# Reading the mutations of a nanobody against a bacterial RNA-binding protein

The target is an RNA-binding protein from Eubacteriales.

Target sequence: MKQARCPQQQRKIQAGAAVKATQGHDRGRLYLVIERDADQVQLCDGAYRPVTKPKAKNIKHLVHVSDLIEASQLIADLNALSCEREKDIYIRRLLKQVAENEK

Starting nanobody, numbered sequentially along the chain: QVQLVESGGGLVQAGGSLRLSCAASGSYFGKFYDGWYRQAPGKQRELVAVILLRGRMLYADSVEGRSTISSDNAKNTVYLQLSSLKPEDTAVYYCNAIVINGSNPWMPIRYWGQGTQVTVSS

Predicted structure:
């Protein structure tokens, strides 16, 4: 059965969105989209994929879960934090909202 | 330019509390972040707390549950309330302001105060 991988859902996959992997060994893992260039995105979760080791994936292998923060705010918040450890804490806190909202 | 002046540091017994204050003055253009960092002797400066956009607070793990950052916009003052203080909290505490110009969000401008010493005795 087809999941939420329709073209409309793929357009929602922008920086600041929470997404889940639909393919690969990390299938089901939740990520924050840090950056998007065409159909490629850079993903972090602040733990398995810290800001120093983002995961590159094609948007066709992702499903949109929710919008957590606008891209401009994400960029500003990340740039205001001085080191990668702080940025990873921040990302983990943002992604925790997804779990709480889904219950 | 932004100028920051910290106050409220001092010597305190373990288990005690302090409130640090940071008065800001000057002018800036852009989005403004207020934060507190600390540096113990021989260690790198580390985040304690920061007020992010839309009032979201971020705390370092080492002070989570023992600290509260807040602001009084009328006084251009940011506070850090520390409680249940431990000897490892001994450090110089720095107020930090970060200005992010919308045109160059990749180039934050960082301002630091002179620091205020907090010493926690056992």

Structures and outcomes alike are computed, not measured: every effect reported here rests on how a structure prediction model scores the interface.

## 1. p.Leu52Phe and p.Arg54Tyr

Both mutations sit in the binder's CDR2, and together they come out far behind the starting design in the prediction, which stays the current lead. Before the change, Leu52 rests against the target's Tyr90 and Arg54 lies along its Gln73. Afterwards the model finds no reliable placement, so no new contacts can be read. Two bulky aromatic rings may be too much for this part of the interface, but the step can't say which one matters.

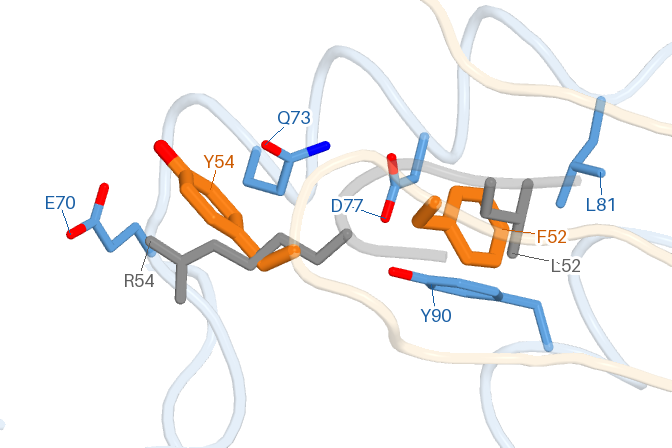
Close-up of p.Leu52Phe and p.Arg54Tyr near target residues Glu70, Gln73, Asp77, Leu81 and Tyr90, with the old side chains in gray, the new ones in orange and the target's residues in blue. Only one of the repeated predictions is pictured each time, with dashes for its possible hydrogen bonds; the description keeps to bonds found in a majority of the models.

## 2. p.Pro105Ile and p.Arg110Ser

This CDR3 pair falls far behind in the prediction, and the starting design remains the current lead. Pro105 touches the target's Ile75, and its backbone hydrogen-bonds to Asn79. The Arg110 side chain hydrogen-bonds to the target backbone at Asn79 and Ala80 and lies against Ser82. The variant has no dependable modelled pose. Serine is much shorter than arginine and uncharged, so it probably can't make the same reach.

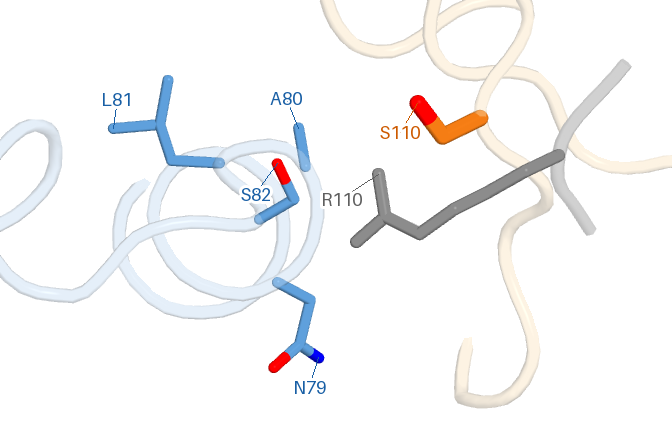
Close-up of p.Arg110Ser near target residues Asn79, Ala80, Leu81 and Ser82.

## 3. p.Ile98Val and p.Trp106Tyr

With these two CDR3 mutations the design comes out ahead in the prediction and becomes the current lead. Val98 keeps the contact that Ile98 had with the target's Ala80. At 106, tryptophan only grazes Asn79, while tyrosine settles against Ile75. Elsewhere, the binder's Asp61 gains a salt bridge with the target's Arg93. A smaller aromatic ring may simply fit better at 106, though the two mutations aren't separated.

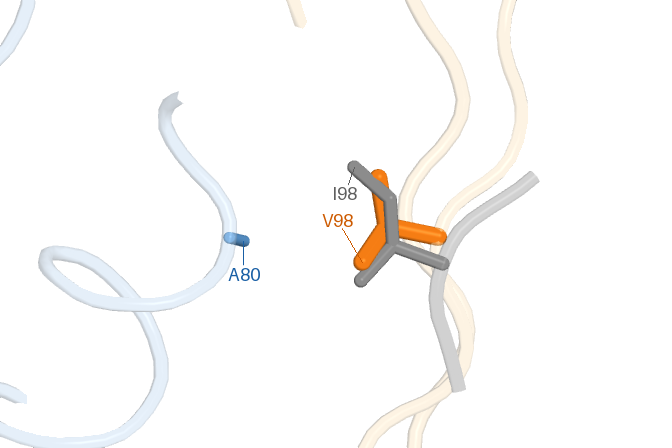
Close-up of p.Ile98Val near the target's Ala80.

## 4. p.Arg54Gly, p.Leu58Met, p.Tyr106Gly and p.Arg110Tyr

Two mutations in CDR2 and two in CDR3 leave the design far behind the current lead in the prediction, so none is kept. Met58 holds on to the target's Leu81, Ile89 and Tyr90 but loses Arg93. Gly106 gives up the contact with Ile75. Tyr110 still reaches the backbone of Asn79, but no longer that of Ala80. Position 54 touches the target only lightly before and after. Glycine has no side chain to offer at 106, which is one likely cost among several.

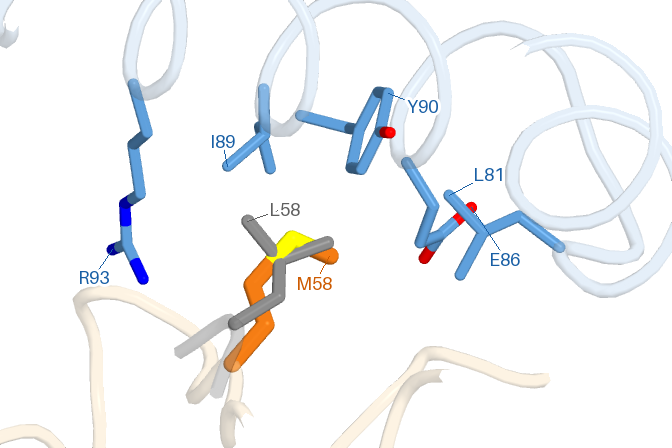
Close-up of p.Leu58Met near target residues Leu81, Glu86, Ile89, Tyr90 and Arg93.

## 5. p.Val50Leu, p.Arg54Ser, p.Arg56Asn and p.Arg110Leu

Far behind again in the prediction: these three CDR2 mutations and one CDR3 mutation are dropped. In the current lead, Val50, Arg54 and Arg56 make only light contact with the target, while Arg110 hydrogen-bonds to the backbone of Asn79 and Ala80. The variant gets no trustworthy pose. Leucine's side chain can't hydrogen-bond, so the change at 110 is a plausible contributor, but not a proven one.

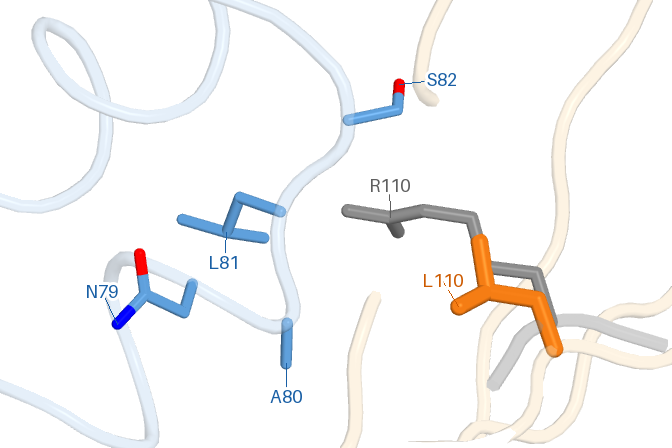
Close-up of p.Arg110Leu, with the variant laid onto the earlier design's pose, near target residues Asn79, Ala80, Leu81 and Ser82.

## 6. p.Tyr33Val and p.Pro108Ser

One mutation is in CDR1, the other in CDR3, and the pair comes out behind the current lead in the prediction. Tyr33 hydrogen-bonds with the target at Ala76 and Asp77 and also lies against Ala80; Val33 keeps only Ala80. Position 108 brushes Asn79 either way. The binder's Ile100 also loses Asn79 and Ala80, while Pro105 gains Ala76. Valine's side chain can't replace tyrosine's hydrogen bonds, which probably hurts here. The lead is unchanged.

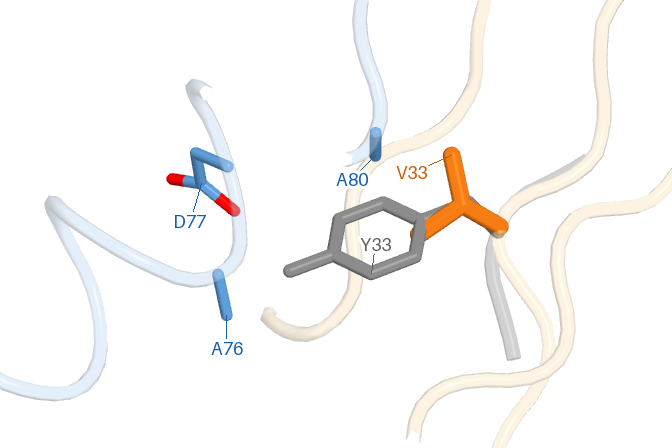
Close-up of p.Tyr33Val near target residues Ala76, Asp77 and Ala80.

## 7. p.Tyr33Ala, p.Leu53Gly, p.Leu58Met and p.Ile100Pro

Spread over all three CDRs, this set is also behind in the prediction and isn't carried forward. Ala33 hardly meets the target. Gly53 loses Leu53's contact with Gln73, and its backbone hydrogen-bonds to Asp77 instead. Met58 keeps Ile89 and Tyr90 but not Leu81 or Arg93, and Pro100 loses Ile100's contacts with Ala76, Asn79 and Ala80. Arg110 does gain the backbone of Leu81. The likely problem is the total loss of side-chain contact.

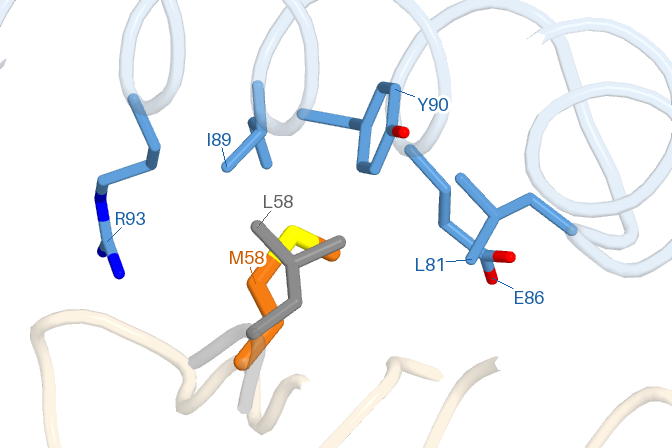
Close-up of p.Leu58Met near target residues Leu81, Glu86, Ile89, Tyr90 and Arg93.

## 8. p.Leu53Gly and p.Ile100Pro

Just two of the previous mutations, one in CDR2 and one in CDR3, are enough to come out behind the current lead in the prediction. Gly53 again trades Gln73 for a backbone hydrogen bond to the target's Asp77, and Pro100 again has no lasting contact. The unchanged Tyr33 loses its hydrogen bonds to the backbone of Ala76 and Asp77. Proline is rigid and may disturb the loop, but the step doesn't separate it from glycine. The lead stays.

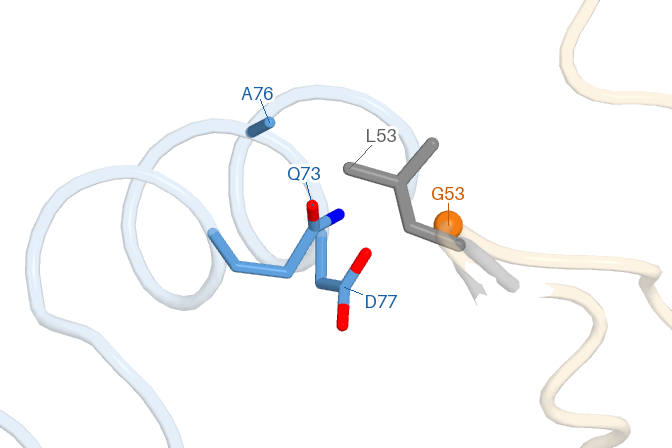
Close-up of p.Leu53Gly near target residues Gln73, Ala76 and Asp77.

## 9. p.Tyr33Val and p.Leu53Gly

These CDR1 and CDR2 mutations together come out behind in the prediction, and the current lead holds. Val33 touches only the target's Ala80, while Gly53 makes its backbone hydrogen bond to Asp77. Arg110 gains the backbone of Leu81, but Val98 loses Ala80 and Ile100 loses Ala76 and Asn79. Both new side chains are smaller, so less surface is probably covered.

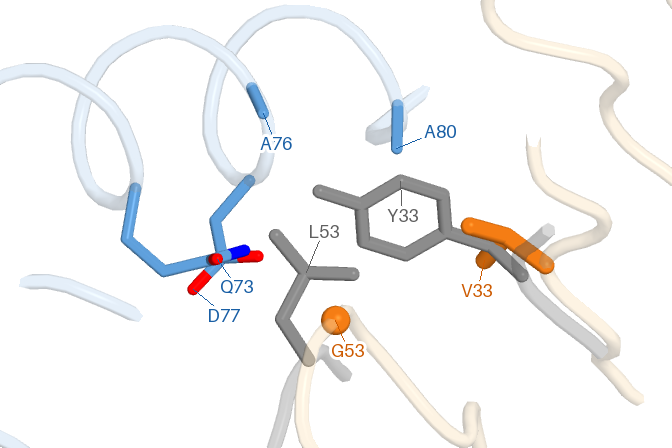
Close-up of p.Tyr33Val and p.Leu53Gly near target residues Gln73, Ala76, Asp77 and Ala80.

## 10. p.Arg56Met and p.Pro105Phe

In the prediction this CDR2 and CDR3 pair lands behind the current lead, which is kept. Arg56 has only glancing contact with the target, whereas Met56 rests on Leu94. Phe105 moves from Ile75 to Ala76 and keeps the backbone hydrogen bond to Asn79. Meanwhile the binder's Asp61 and Glu64 both lose their salt bridges with Arg93. That loss of paired charge may outweigh the gain at 56.

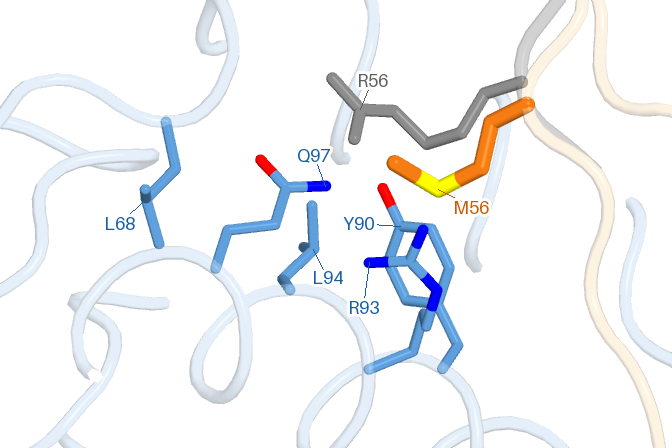
Close-up of p.Arg56Met near target residues Leu68, Tyr90, Arg93, Leu94 and Gln97.

## 11. p.Tyr33Val and p.Met107Glu

The CDR1 mutation and its CDR3 partner come out behind in the prediction, so neither is kept. Val33 once more retains Ala80 and loses the hydrogen bonds at Ala76 and Asp77. Position 107 has no steady contact with the target before or after, so the contacts don't show what glutamate does. Ile100 also lets go of Ala76 and Asn79. The lost polar contacts of Tyr33 are the likeliest visible cause.

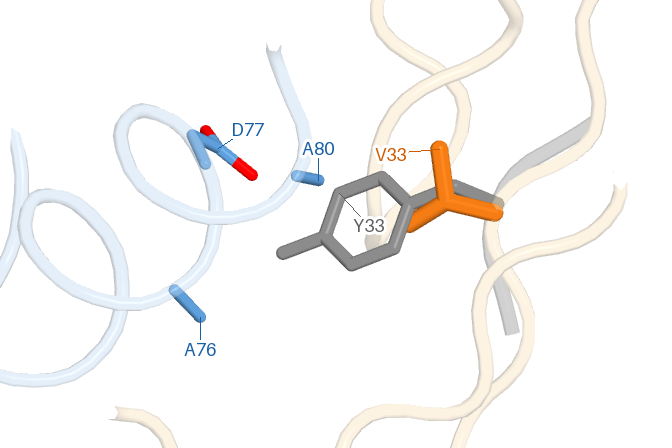
Close-up of p.Tyr33Val near target residues Ala76, Asp77 and Ala80.

## 12. p.Leu58Met and p.Arg110Thr

One mutation each in CDR2 and CDR3, and the result is far behind the current lead in the prediction. Leu58 sits among the target's Leu81, Ile89, Tyr90 and Arg93, and Arg110 bonds to the backbone of Asn79 and Ala80. With both changed, the model gives no pose worth reading. Threonine is short and uncharged, so it may fail to replace arginine. The lead is unchanged.

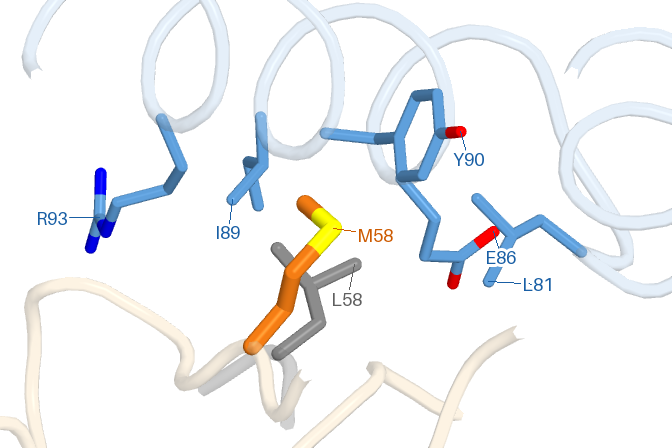
Close-up of p.Leu58Met, with the variant laid onto the earlier design's pose, near target residues Leu81, Glu86, Ile89, Tyr90 and Arg93.

## 13. p.Leu53Gly and p.Arg56Met

This CDR2 pair comes out ahead in the prediction and is the new current lead. Gly53 loses Gln73 and makes its backbone hydrogen bond to Asp77. Met56 now lies against the target's Tyr90, Arg93 and Leu94, where Arg56 made only slight contact. Lys31 and Tyr33 gain hydrogen bonds to Gln73, and Leu52 gains Leu81, though Asp61 loses Arg93. An uncharged, greasy side chain probably suits position 56, which lies near both Arg93 and Leu94.

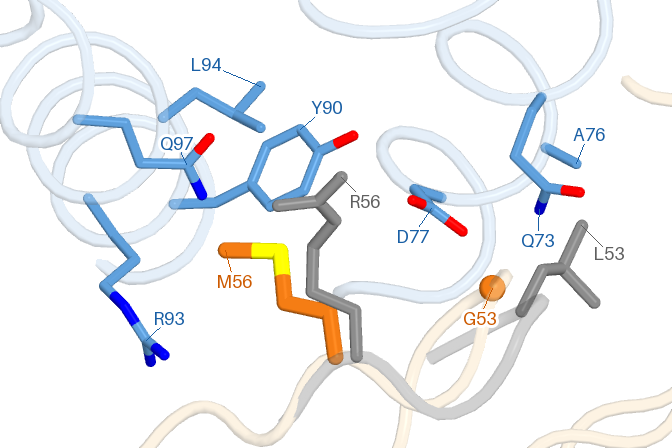
Close-up of p.Arg56Met and p.Leu53Gly near target residues Gln73, Ala76, Asp77, Tyr90, Arg93, Leu94 and Gln97.

## 14. p.Leu58Arg, p.Val98Asp, p.Ile100Val and p.Pro105Ser

One CDR2 and three CDR3 mutations put the design far behind in the prediction, and the current lead remains. The whole modelled pose shifts. Arg58 forms a salt bridge with the target's Glu86 but loses Ile89, Tyr90 and Arg93. Asp98 moves from Ala80 to Ala76, Val100 barely meets Ser72, and Ser105 has no steady contact. New charges at 58 and 98 probably sit poorly where the neighbors are largely nonpolar.

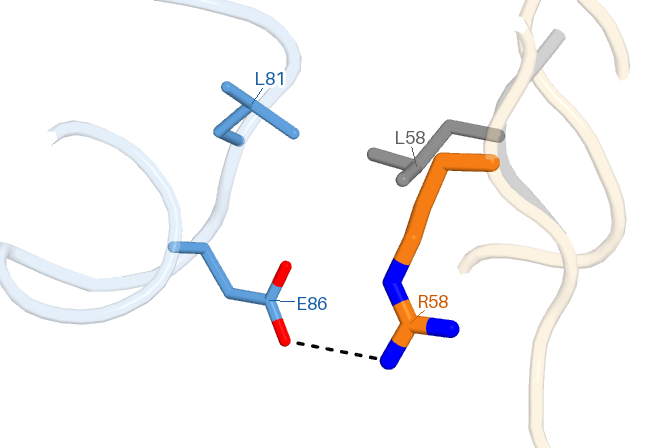
Close-up of p.Leu58Arg, with the old binder laid onto the new pose, near target residues Leu81 and Glu86.

## 15. p.Tyr33Val, p.Arg54Leu, p.Met57Leu and p.Leu58Met

Four mutations, one in CDR1 and three in CDR2, come out ahead in the prediction and are all carried forward. The pose shifts here too. Val33 lies against Ala76 and Ala80 without Tyr33's hydrogen bonds, and Leu54 gives up Arg54's salt bridge with Glu70. Leu57 keeps its backbone hydrogen bond to Arg93. Met58 keeps all of Leu58's contacts and adds Glu86, while Phe32 gains Ser72 and Gln73. Methionine's flexibility may help it fit at 58, but no single mutation can take the credit.

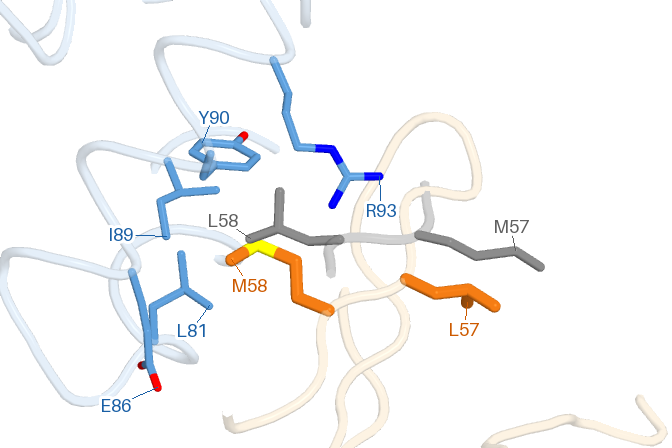
Close-up of p.Leu58Met and p.Met57Leu near target residues Leu81, Glu86, Ile89, Tyr90 and Arg93.

## 16. p.Val50Thr, p.Met56Val, p.Met58Ile and p.Ile100Leu

These three CDR2 mutations and one in CDR3 come out behind the current lead in the prediction. Val56 keeps the target's Tyr90 and Arg93 but loses Leu94, which fits its shorter side chain. Ile58 keeps every contact of Met58, position 50 still just touches Leu81, and position 100 has no steady contact either way. Leu54 even gains Leu68, Leu94 and Gln97, so the contacts explain the result only in part. The lead stays.

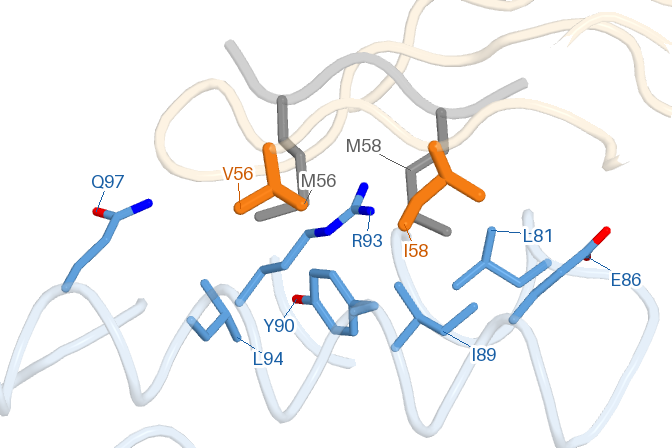
Close-up of p.Met58Ile and p.Met56Val near target residues Leu81, Glu86, Ile89, Tyr90, Arg93, Leu94 and Gln97.

## 17. p.Phe32Ser and p.Met56Ile

With one mutation in CDR1 and one in CDR2, the design comes out level with the current lead in the prediction, and the lead is kept. Ser32 loses all of Phe32's contacts with Ser72, Gln73 and Ala76. Ile56 keeps Tyr90 and Leu94 but not Arg93. Small gains by Val33, Leu54 and Val98, at Asp77, Leu94 and Ala80 respectively, may balance the losses.

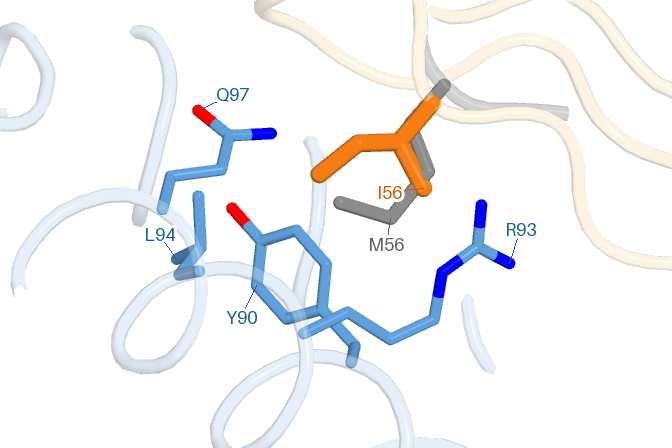
Close-up of p.Met56Ile near target residues Tyr90, Arg93, Leu94 and Gln97.

## The final design

The design from step 15 is the overall best, and it comes out far ahead of the starting design in the prediction.

Final nanobody: QVQLVESGGGLVQAGGSLRLSCAASGSYFGKFVDGWYRQAPGKQRELVAVILGLGMLMYADSVEGRSTISSDNAKNTVYLQLSSLKPEDTAVYYCNAVVINGSNPYMPIRYWGQGTQVTVSS

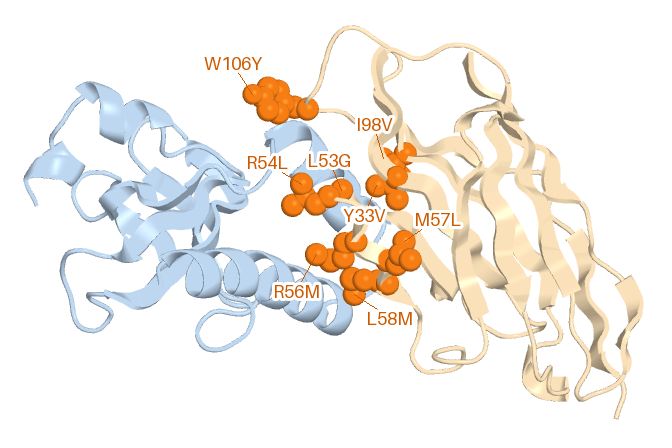
The whole final complex, with the target in pale blue, the binder in pale orange and the side chains that differ from the start as orange spheres.

## What this target wants from a binder

The predictions favor a greasy CDR2 set against the target's helices. Position 58 wants an uncharged, nonpolar side chain among Leu81, Ile89 and Tyr90; methionine is in the best design, yet it also appears in three losing sets, so its value seems to depend on its surroundings. Position 56 favors methionine over the original arginine, though it too lost once, beside p.Pro105Phe. Isoleucine there held level in its one trial.

In CDR3, keep Arg110, which hydrogen-bonds to the target's backbone around Asn79. Serine, tyrosine, leucine and threonine all came out far behind, though always alongside other mutations. Keep Pro105 as well, since none of its three replacements was in a winning set. A small nonpolar residue suits 98, and tyrosine at 106 came in with a winning pair.

Positions 33 and 53 depend on context. Valine at 33 and glycine at 53 each lost several times before appearing in a winning set, so they are best judged together with their neighbors. Avoid putting charge at 58 or 98, and be wary of proline at 100; these warnings come from combined mutations and remain tentative.